# A minibinder at the surface of a bacterial aldo-keto reductase

Target, a bacterial aldo-keto reductase: MVNLRSMLSPHGPVEGSLEAPLATLLELKERGLIRHIGLSNVTAKQVADAQKMTPIVCVQNLYNVAHRADDALVDALAAQHIAWVPFFPLGGFTPLQAQELNEVAASLEATPMQVALAWLLQRAPNILLIPGTSSRTHLAENIAAAELVLPAEALRTLDNIATAARR

Starting minibinder, 82 residues: SSTIRIAAKQVDDNTFIFAKLYDNTLFETQIYVTDDDDVYVFHGVYDADDEDAEVVVPYIDEDGELDSEIMPLSDFIDEIFS

Modelled complex:
Amino acid sequence: MVNLRSMLSPHGPVEGSLEAPLATLLELKERGLIRHIGLSNVTAKQVADAQKMTPIVCVQNLYNVAHRADDALVDALAAQHIAWVPFFPLGGFTPLQAQELNEVAASLEATPMQVALAWLLQRAPNILLIPGTSSRTHLAENIAAAELVLPAEALRTLDNIATAARR
Amino acid sequence: SSTIRIAAKQVDDNTFIFAKLYDNTLFETQIYVTDDDDVYVFHGVYDADDEDAEVVVPYIDEDGELDSEIMPLSDFIDEIFS
């Protein structure tokens, strides 16, 4: 799979046409050089526009328990069986910090990072995880997080994080 | 009603696989870590009922070059969810 990535911006994804670079990827796909096309750091409008040109199998955007701007897009893509791959699942350059995360982690005898990853996996059926910057440490946490089941009370507690973060 | 199965495991010293089977759609991530700690990430989305589907399985060969082999989708699902 080859992802078409919009340039990173401190203000999030930037609107604009993806038609020209996407047409280039379509030529490679028609030649059998790539099999699948995905998008990274894109708006919902850019996803919809890209889908008019070619099937999209995956979207990779900022998404975590404290950053839920794309909730509607995640759910829309889940209904279409299109993968969602969150980047910065643990907050990236500004580490994810929340009292609710620490409380749930303590109650489940897990780390806050494992709880944040388990929340992502349970948030929607189409969510896949990527490794962070530390390959083996993050992979071990991803394996452990996939086995962690968050009870409904924990999920309700974690849902409050995004409300506080929007301030 | 919808169903989901989740598996995540290390299948050898270099390869980590994460998979979700949501109804008849397989979402998978294969992560290959070289001995030099370089990380390669591969995503796939498959129709589990597609009898002709093949999964690309990446690896680093003896010369240090990225290579791949192909596995039938049914064998991949059986291995990961066994």
């Amino acid at each position: 799979m080859v992802n078409l990535r919009s340039m990173l911006s401190p203000h999030g994804p930037v609107e604009g046409s993806l038609e020209a670079p996407l047409a280039t990827l379509l030529e490679l796909k028609e030649r059998g050089l790539i099999r699948h096309i995905g998008l990274s750091n894109v708006t919902a409008k850019q996803v919809a526009d890209a889908q008019k040109m070619t099937p999209i199998v995956c979207v990779q955007n900022l998404y975590n328990v404290a950053h839920r701007a794309d909730d509607a897009l995640v759910d829309a893509l889940a209904a279409q069986h299109i993968a969602w791959v969150p980047f910065f699942p643990l907050g990236g350059f500004t580490p994810l910090q929340a009292q609710e995360l620490n409380e749930v982690a303590a109650s489940l005898e897990a780390t806050p990072m494992q709880v944040a990853l388990a929340w992502l996996l349970q948030r929607a059926p189409n969510i896949l995880l990527i490794p962070g910057t530390s390959s083996r440490t993050h992979l071990a946490e991803n394996i452990a997080a996939a086995e962690l089941v968050l009870p409904a009370e924990a999920l309700r507690t974690l849902d409050n994080i995004a409300t506080a973060a929007r301030r | 009603s919808s169903t989901i199965r989740i598996a995540a495991k290390q299948v050898d010293d270099n390869t980590f696989i994460f998979a979700k089977l949501y109804d008849n759609t397989l979402f998978e991530t294969q992560i290959y870590v070289t001995d030099d700690d370089d990380v390669y990430v591969f995503h796939g989305v498959y129709d589990a009922d597609d009898e002709d589907a093949e999964v690309v399985v990446p690896y680093i060969d003896e010369d240090g070059e990225l290579d791949s082999e192909i596995m039938p989708l049914s064998d991949f699902i059986d291995e990961i969810f066994s």

The site combined nonpolar side chains with an exposed stretch of backbone. In the starting model, the binder laid a β-sheet across target residues L128, P131, L139 and I143. To one side lay the target's R136, and to the other its H81 and the turn running from L121 to I127.

The structures and binding effects described here were all predicted, not measured, and could be mistaken. Each trial mutated the current lead, the best design up to that point, and was compared with it.

## The sheet face and its margins

Trial 1, F16Y, gave a poorer predicted binder and was dropped. F16, on the binder's second strand, had rested against target L139, whereas the tyrosine variant could not be placed reliably. A hydroxyl may have been costly to bury on this nonpolar helix surface.

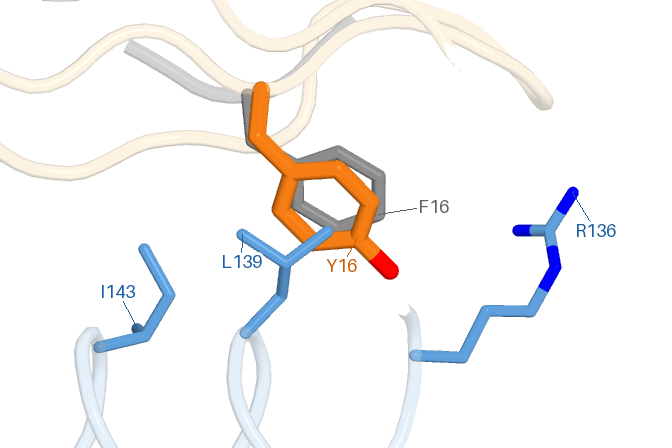
F16Y laid onto the earlier pose, with the old side chain gray, the new one orange, and target R136, L139 and I143 blue. These views use one predicted model apiece and draw its polar contacts as dashes; the text follows the consensus of the predictions, so the two can differ.

In trial 2, the D38K variant was expected to be a stronger binder and became the current lead. Neither side chain at this fourth-strand position made lasting contact with the target. Binder K20 gained a hydrogen bond to the backbone of target P125, but no direct contact explained the benefit of reversing the charge.

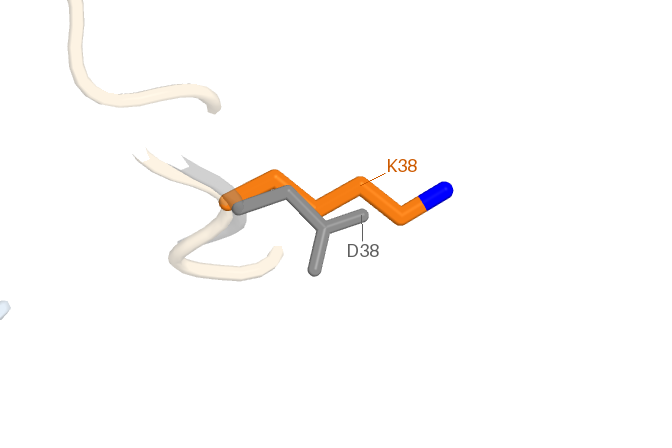
D38K, with no target residue near enough to be drawn.

Trial 3 introduced T25I on the third strand, yielding a better predicted binder that was carried forward. Threonine had both touched and hydrogen-bonded to target H81, and isoleucine kept only the packing. Elsewhere, binder I6 now met target L121, and binder F27 met target P125. The wider nonpolar contact plausibly outweighed the lost bond.

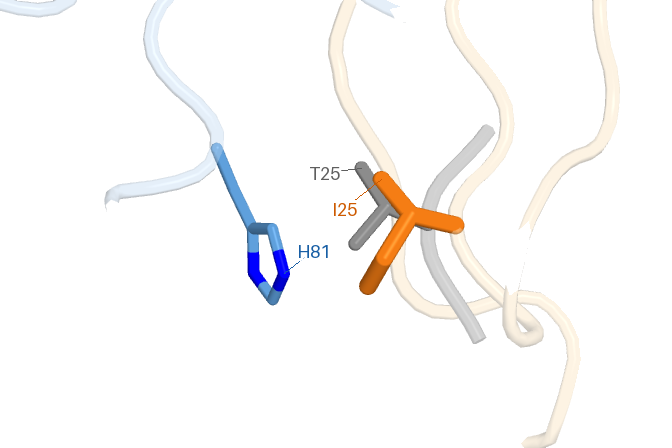
T25I beside target H81.

## The central strands and the target's R136 helix

Trial 4 combined I4Y, T29Y and V33Q, and the result was expected to be a much weaker binder. I4 had lain against target A124 and P125, T29 had grazed target L128 and L129, and V33 had met target R136 through packing and a backbone hydrogen bond. No dependable arrangement emerged for the variant. The larger side chains may have crowded the interface, though none could be blamed individually.

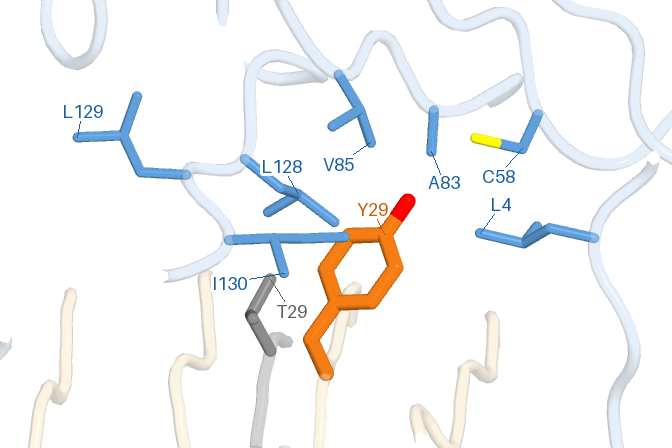
T29Y among target residues including A83, V85, L128 and L129.

F18Y, L26K and V45P, in trial 5, made a far poorer predicted binder, whose placement was uncertain. F18 had nestled among target L129, N142, I143 and A146. V45 had only brushed target H81 and A83, and L26 had no consistent partner. Proline lacks the amide hydrogen used in strand pairing and could have disturbed the fourth strand, but its effect was not separated from the others.

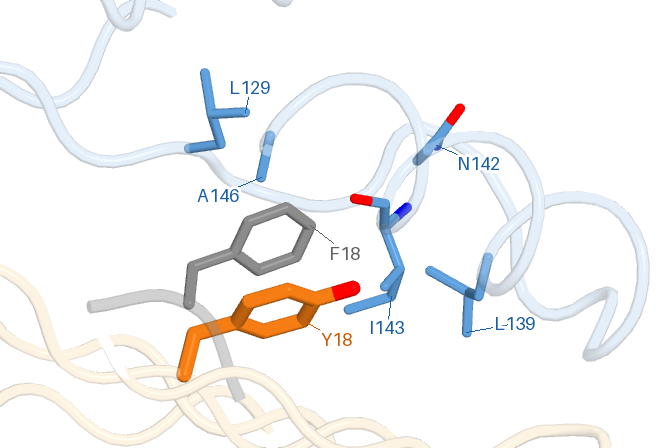
F18Y laid onto the earlier pose, near target L129, L139, N142, I143 and A146.

With A7M, I17V and D37A, trial 6 produced a poorer predicted binder. Position 7 lost a faint contact with target A146, and position 17 still just reached target I143. D37 had formed a salt bridge with target R136, whereas alanine merely skimmed target S134. Losing that charge pair was a likely contributor, although binder I6 also parted from target A146.

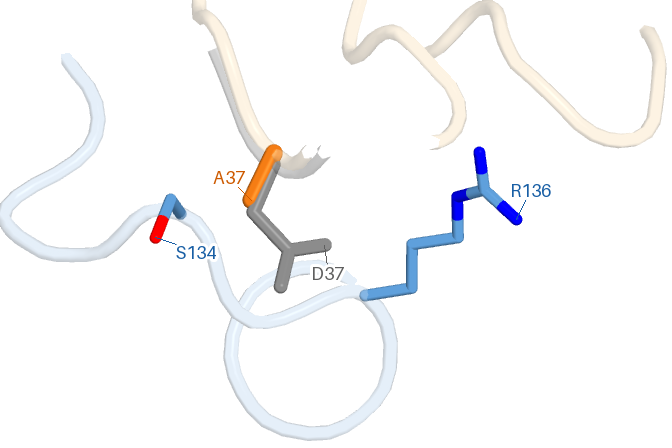
D37A with target S134 and R136.

The variant in trial 7, bearing A8I, I17F and H43S, was expected to be a much weaker binder. A8 had fitted against target I143, which I17 touched lightly, and H43 had covered target V85 and L128. Added bulk in one place and a gap in another might have spoiled the fit, but the new complex was too uncertain to show this. The trial 3 design remained the current lead.

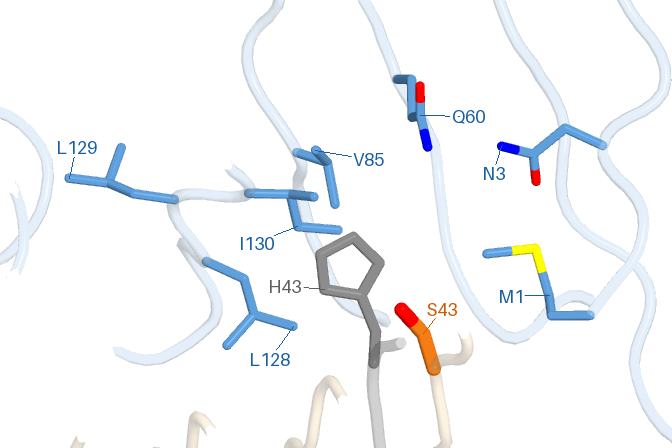
H43S with target residues including M1, V85 and L128.

## The backbone turn and the neighboring helices

Trial 8 made the single mutation K20M, giving a far poorer predicted binder. From the second strand, the lysine had hydrogen-bonded to the backbone of target L121, A124, P125 and I127. Methionine has a similar reach but cannot donate such bonds, and the variant found no convincing position. Leaving the turn's carbonyl oxygens without a donor probably removed an anchor.

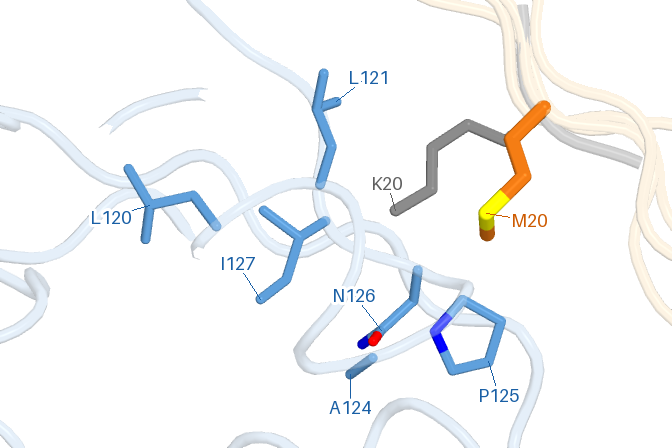
K20M laid onto the earlier pose, beside target L121, A124, P125 and I127.

In trial 9, F16W, V33I and V45L gave a design expected to be a much weaker binder. In the current lead, F16 sat among target R136, L139, A140 and I143, V33 adjoined target R136, and V45 made only glancing contacts. Each mutation kept a nonpolar character while adding volume, which suggested limited room, but there was no trustworthy model of the new contacts.

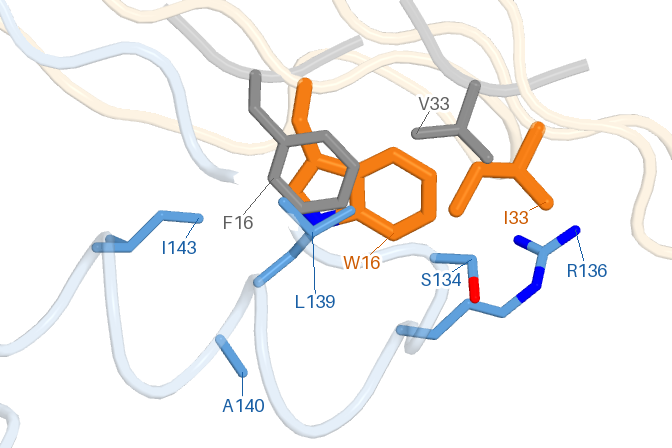
F16W and V33I near target S134, R136, L139, A140 and I143.

Trial 10 brought together I4R, K20M and D63N. This was a better predicted binder and became the current lead. Where I4 had simply leaned on the turn from a binder loop, R4 hydrogen-bonded to the backbone of target L121, A124, P125 and I127, the former partners of K20. M20 lay against target I127 and L128, while position 63 stayed out of contact.

The binder also shifted: its F18 exchanged target L129 for P131 and L139, its Y22 gained target H81, and its I6 left target L121 and A146. Since K20M alone had fared so badly, arginine's guanidinium group had apparently taken over as donor, freeing position 20 for nonpolar packing.

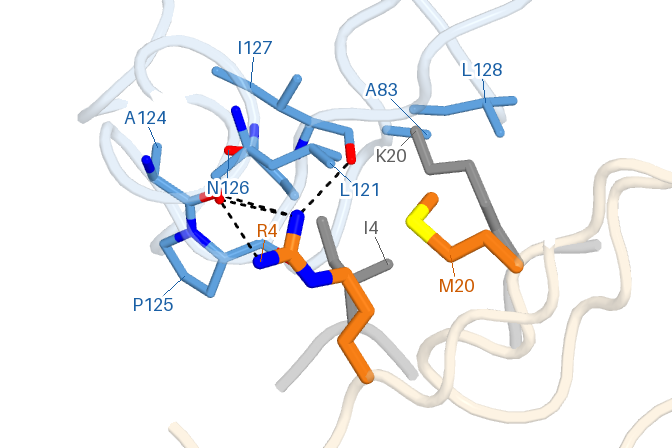
K20M and I4R, with the old binder laid onto the new pose, near target L121, A124, P125, I127 and L128.

## The perimeter and the aromatic contacts

After V45Q in trial 11, the design was expected to be a much weaker binder. In the shifted arrangement, V45 had contacted target M1 and H36. Glutamine instead touched and hydrogen-bonded to target N3, and binder F27 lost target V57. A new polar bond seemed poor compensation for the packing surrendered.

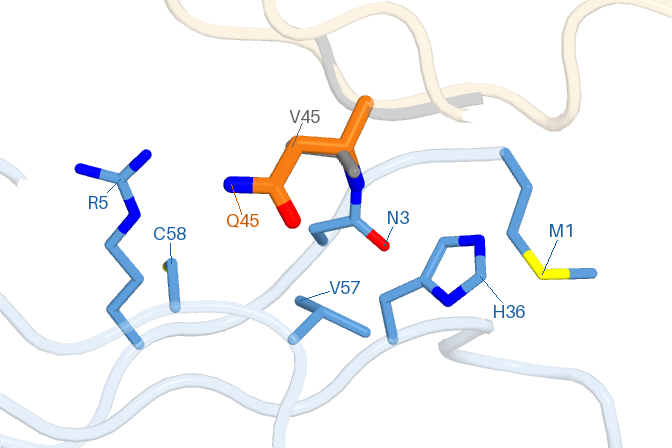
V45Q with target residues including M1, N3, H36 and V57.

Trial 12, comprising D13F, F18Y and D37N, yielded a poorer predicted binder. F13 preserved the binder loop's backbone hydrogen bond to target R136 and added packing there. Y18 bonded to the backbone of target I143 but lost L139, and binder Y22 lost target P125. N37 reduced the salt bridge with target R136 to a hydrogen bond. As in trial 6, the missing charge may have mattered, though neither trial isolated it.

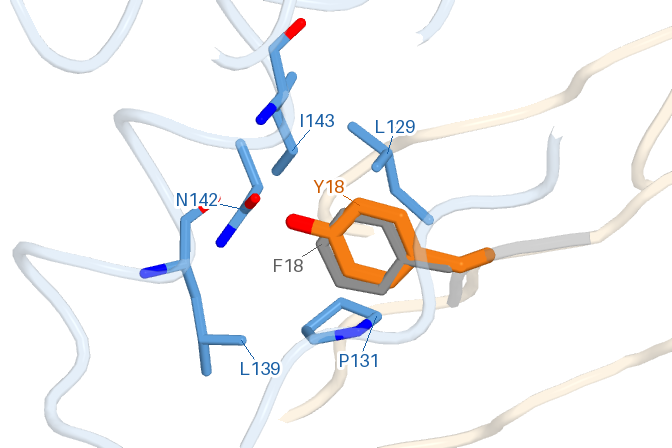
F18Y among target L129, P131, L139, N142 and I143.

Y22P, in trial 13, gave a far poorer predicted binder with no well-defined placement. The second-strand tyrosine had lain against target H81, P125 and N126 and hydrogen-bonded to the backbone of target A78. Proline removed the aromatic surface and may also have distorted the strand.

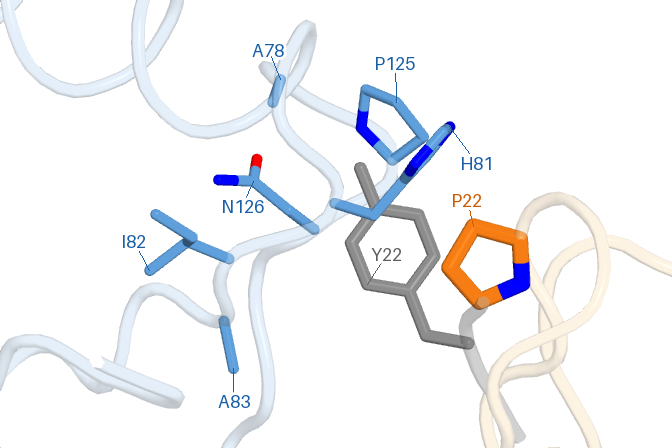
Y22P near target A78, H81, P125 and N126.

The trial 14 design, carrying Y40E, E51P and F81Y, was expected to be a stronger binder and replaced the trial 10 design as the current lead. The mutations lay in the binder's fourth strand, a loop and its helix, respectively. None of these positions engaged the target consistently before or after, so the contacts left the gain unexplained.

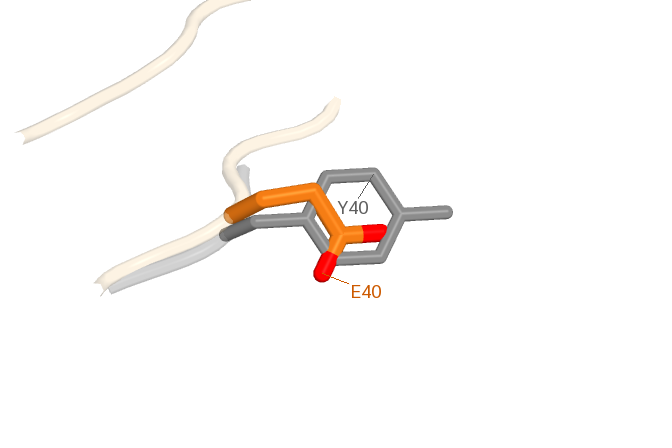
Y40E, with no target residue within drawing distance.

Trial 15 combined V11I, Y22P and E28V into a far poorer predicted binder. Positions 11 and 28 remained off the interface, while P22 kept only a trace of the tyrosine's contacts, at target H81. Binder M20 and I25 gained target A83 and H36, respectively. However, S2 lost target H81, F18 lost target L139, and R4 lost its bond to the backbone of target I127. Given trial 13, proline was the likeliest cause.

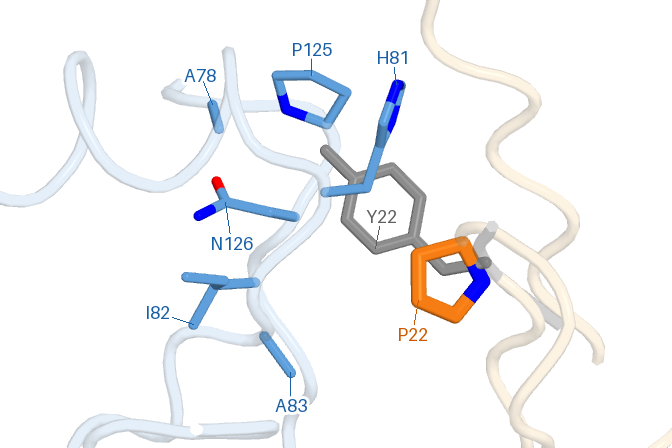
Y22P with target A78, H81, I82, A83, P125 and N126.

## The interface as a whole

The best design came from trial 14. It carried I4R, K20M, T25I, D38K, Y40E, E51P, D63N and F81Y, had a confidently modelled interface, and was a far better predicted binder than the start.

Final sequence: SSTRRIAAKQVDDNTFIFAMLYDNILFETQIYVTDDDKVEVFHGVYDADDPDAEVVVPYIDENGELDSEIMPLSDFIDEIYS

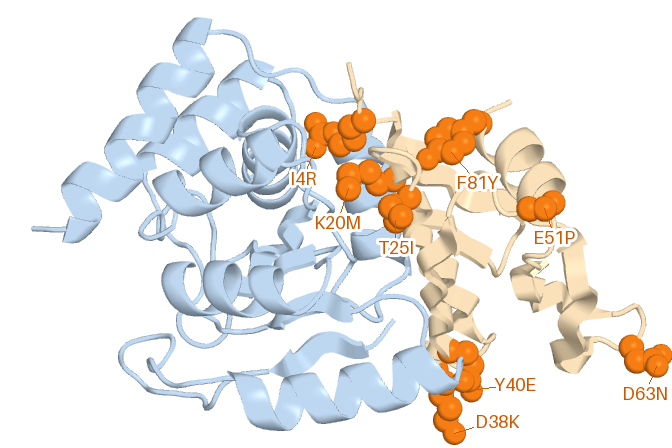
The final complex, with the target pale blue, the binder pale orange, and side chains differing from the start as orange spheres.

The predictions favored a long, positively charged hydrogen-bond donor directed at the target's L121–I127 backbone. Binder K20 or R4 could supply it, and methionine at position 20 was favored only in a design that had R4.

They also favored a closely fitted, largely nonpolar sheet. Binder A8, F16, F18 and I31 covered the target patch formed by P131, L139 and I143, while F27 met target V57, A83 and L128. Around these, the preferred side chains were aromatic Y22 by target H81 and P125, compact V45 by target M1 and H36, and acidic D37 opposite target R136, which also bonded to the binder's backbone at D13 and V33.

The clearest changes to avoid, according to the predictions, were leaving the turn without a donor, adding a hydroxyl to binder F16, and placing proline at position 22 or glutamine at 45. Extra bulk on the sheet face and loss of the charge at position 37 also appeared unfavorable, although that evidence came only from combined mutations.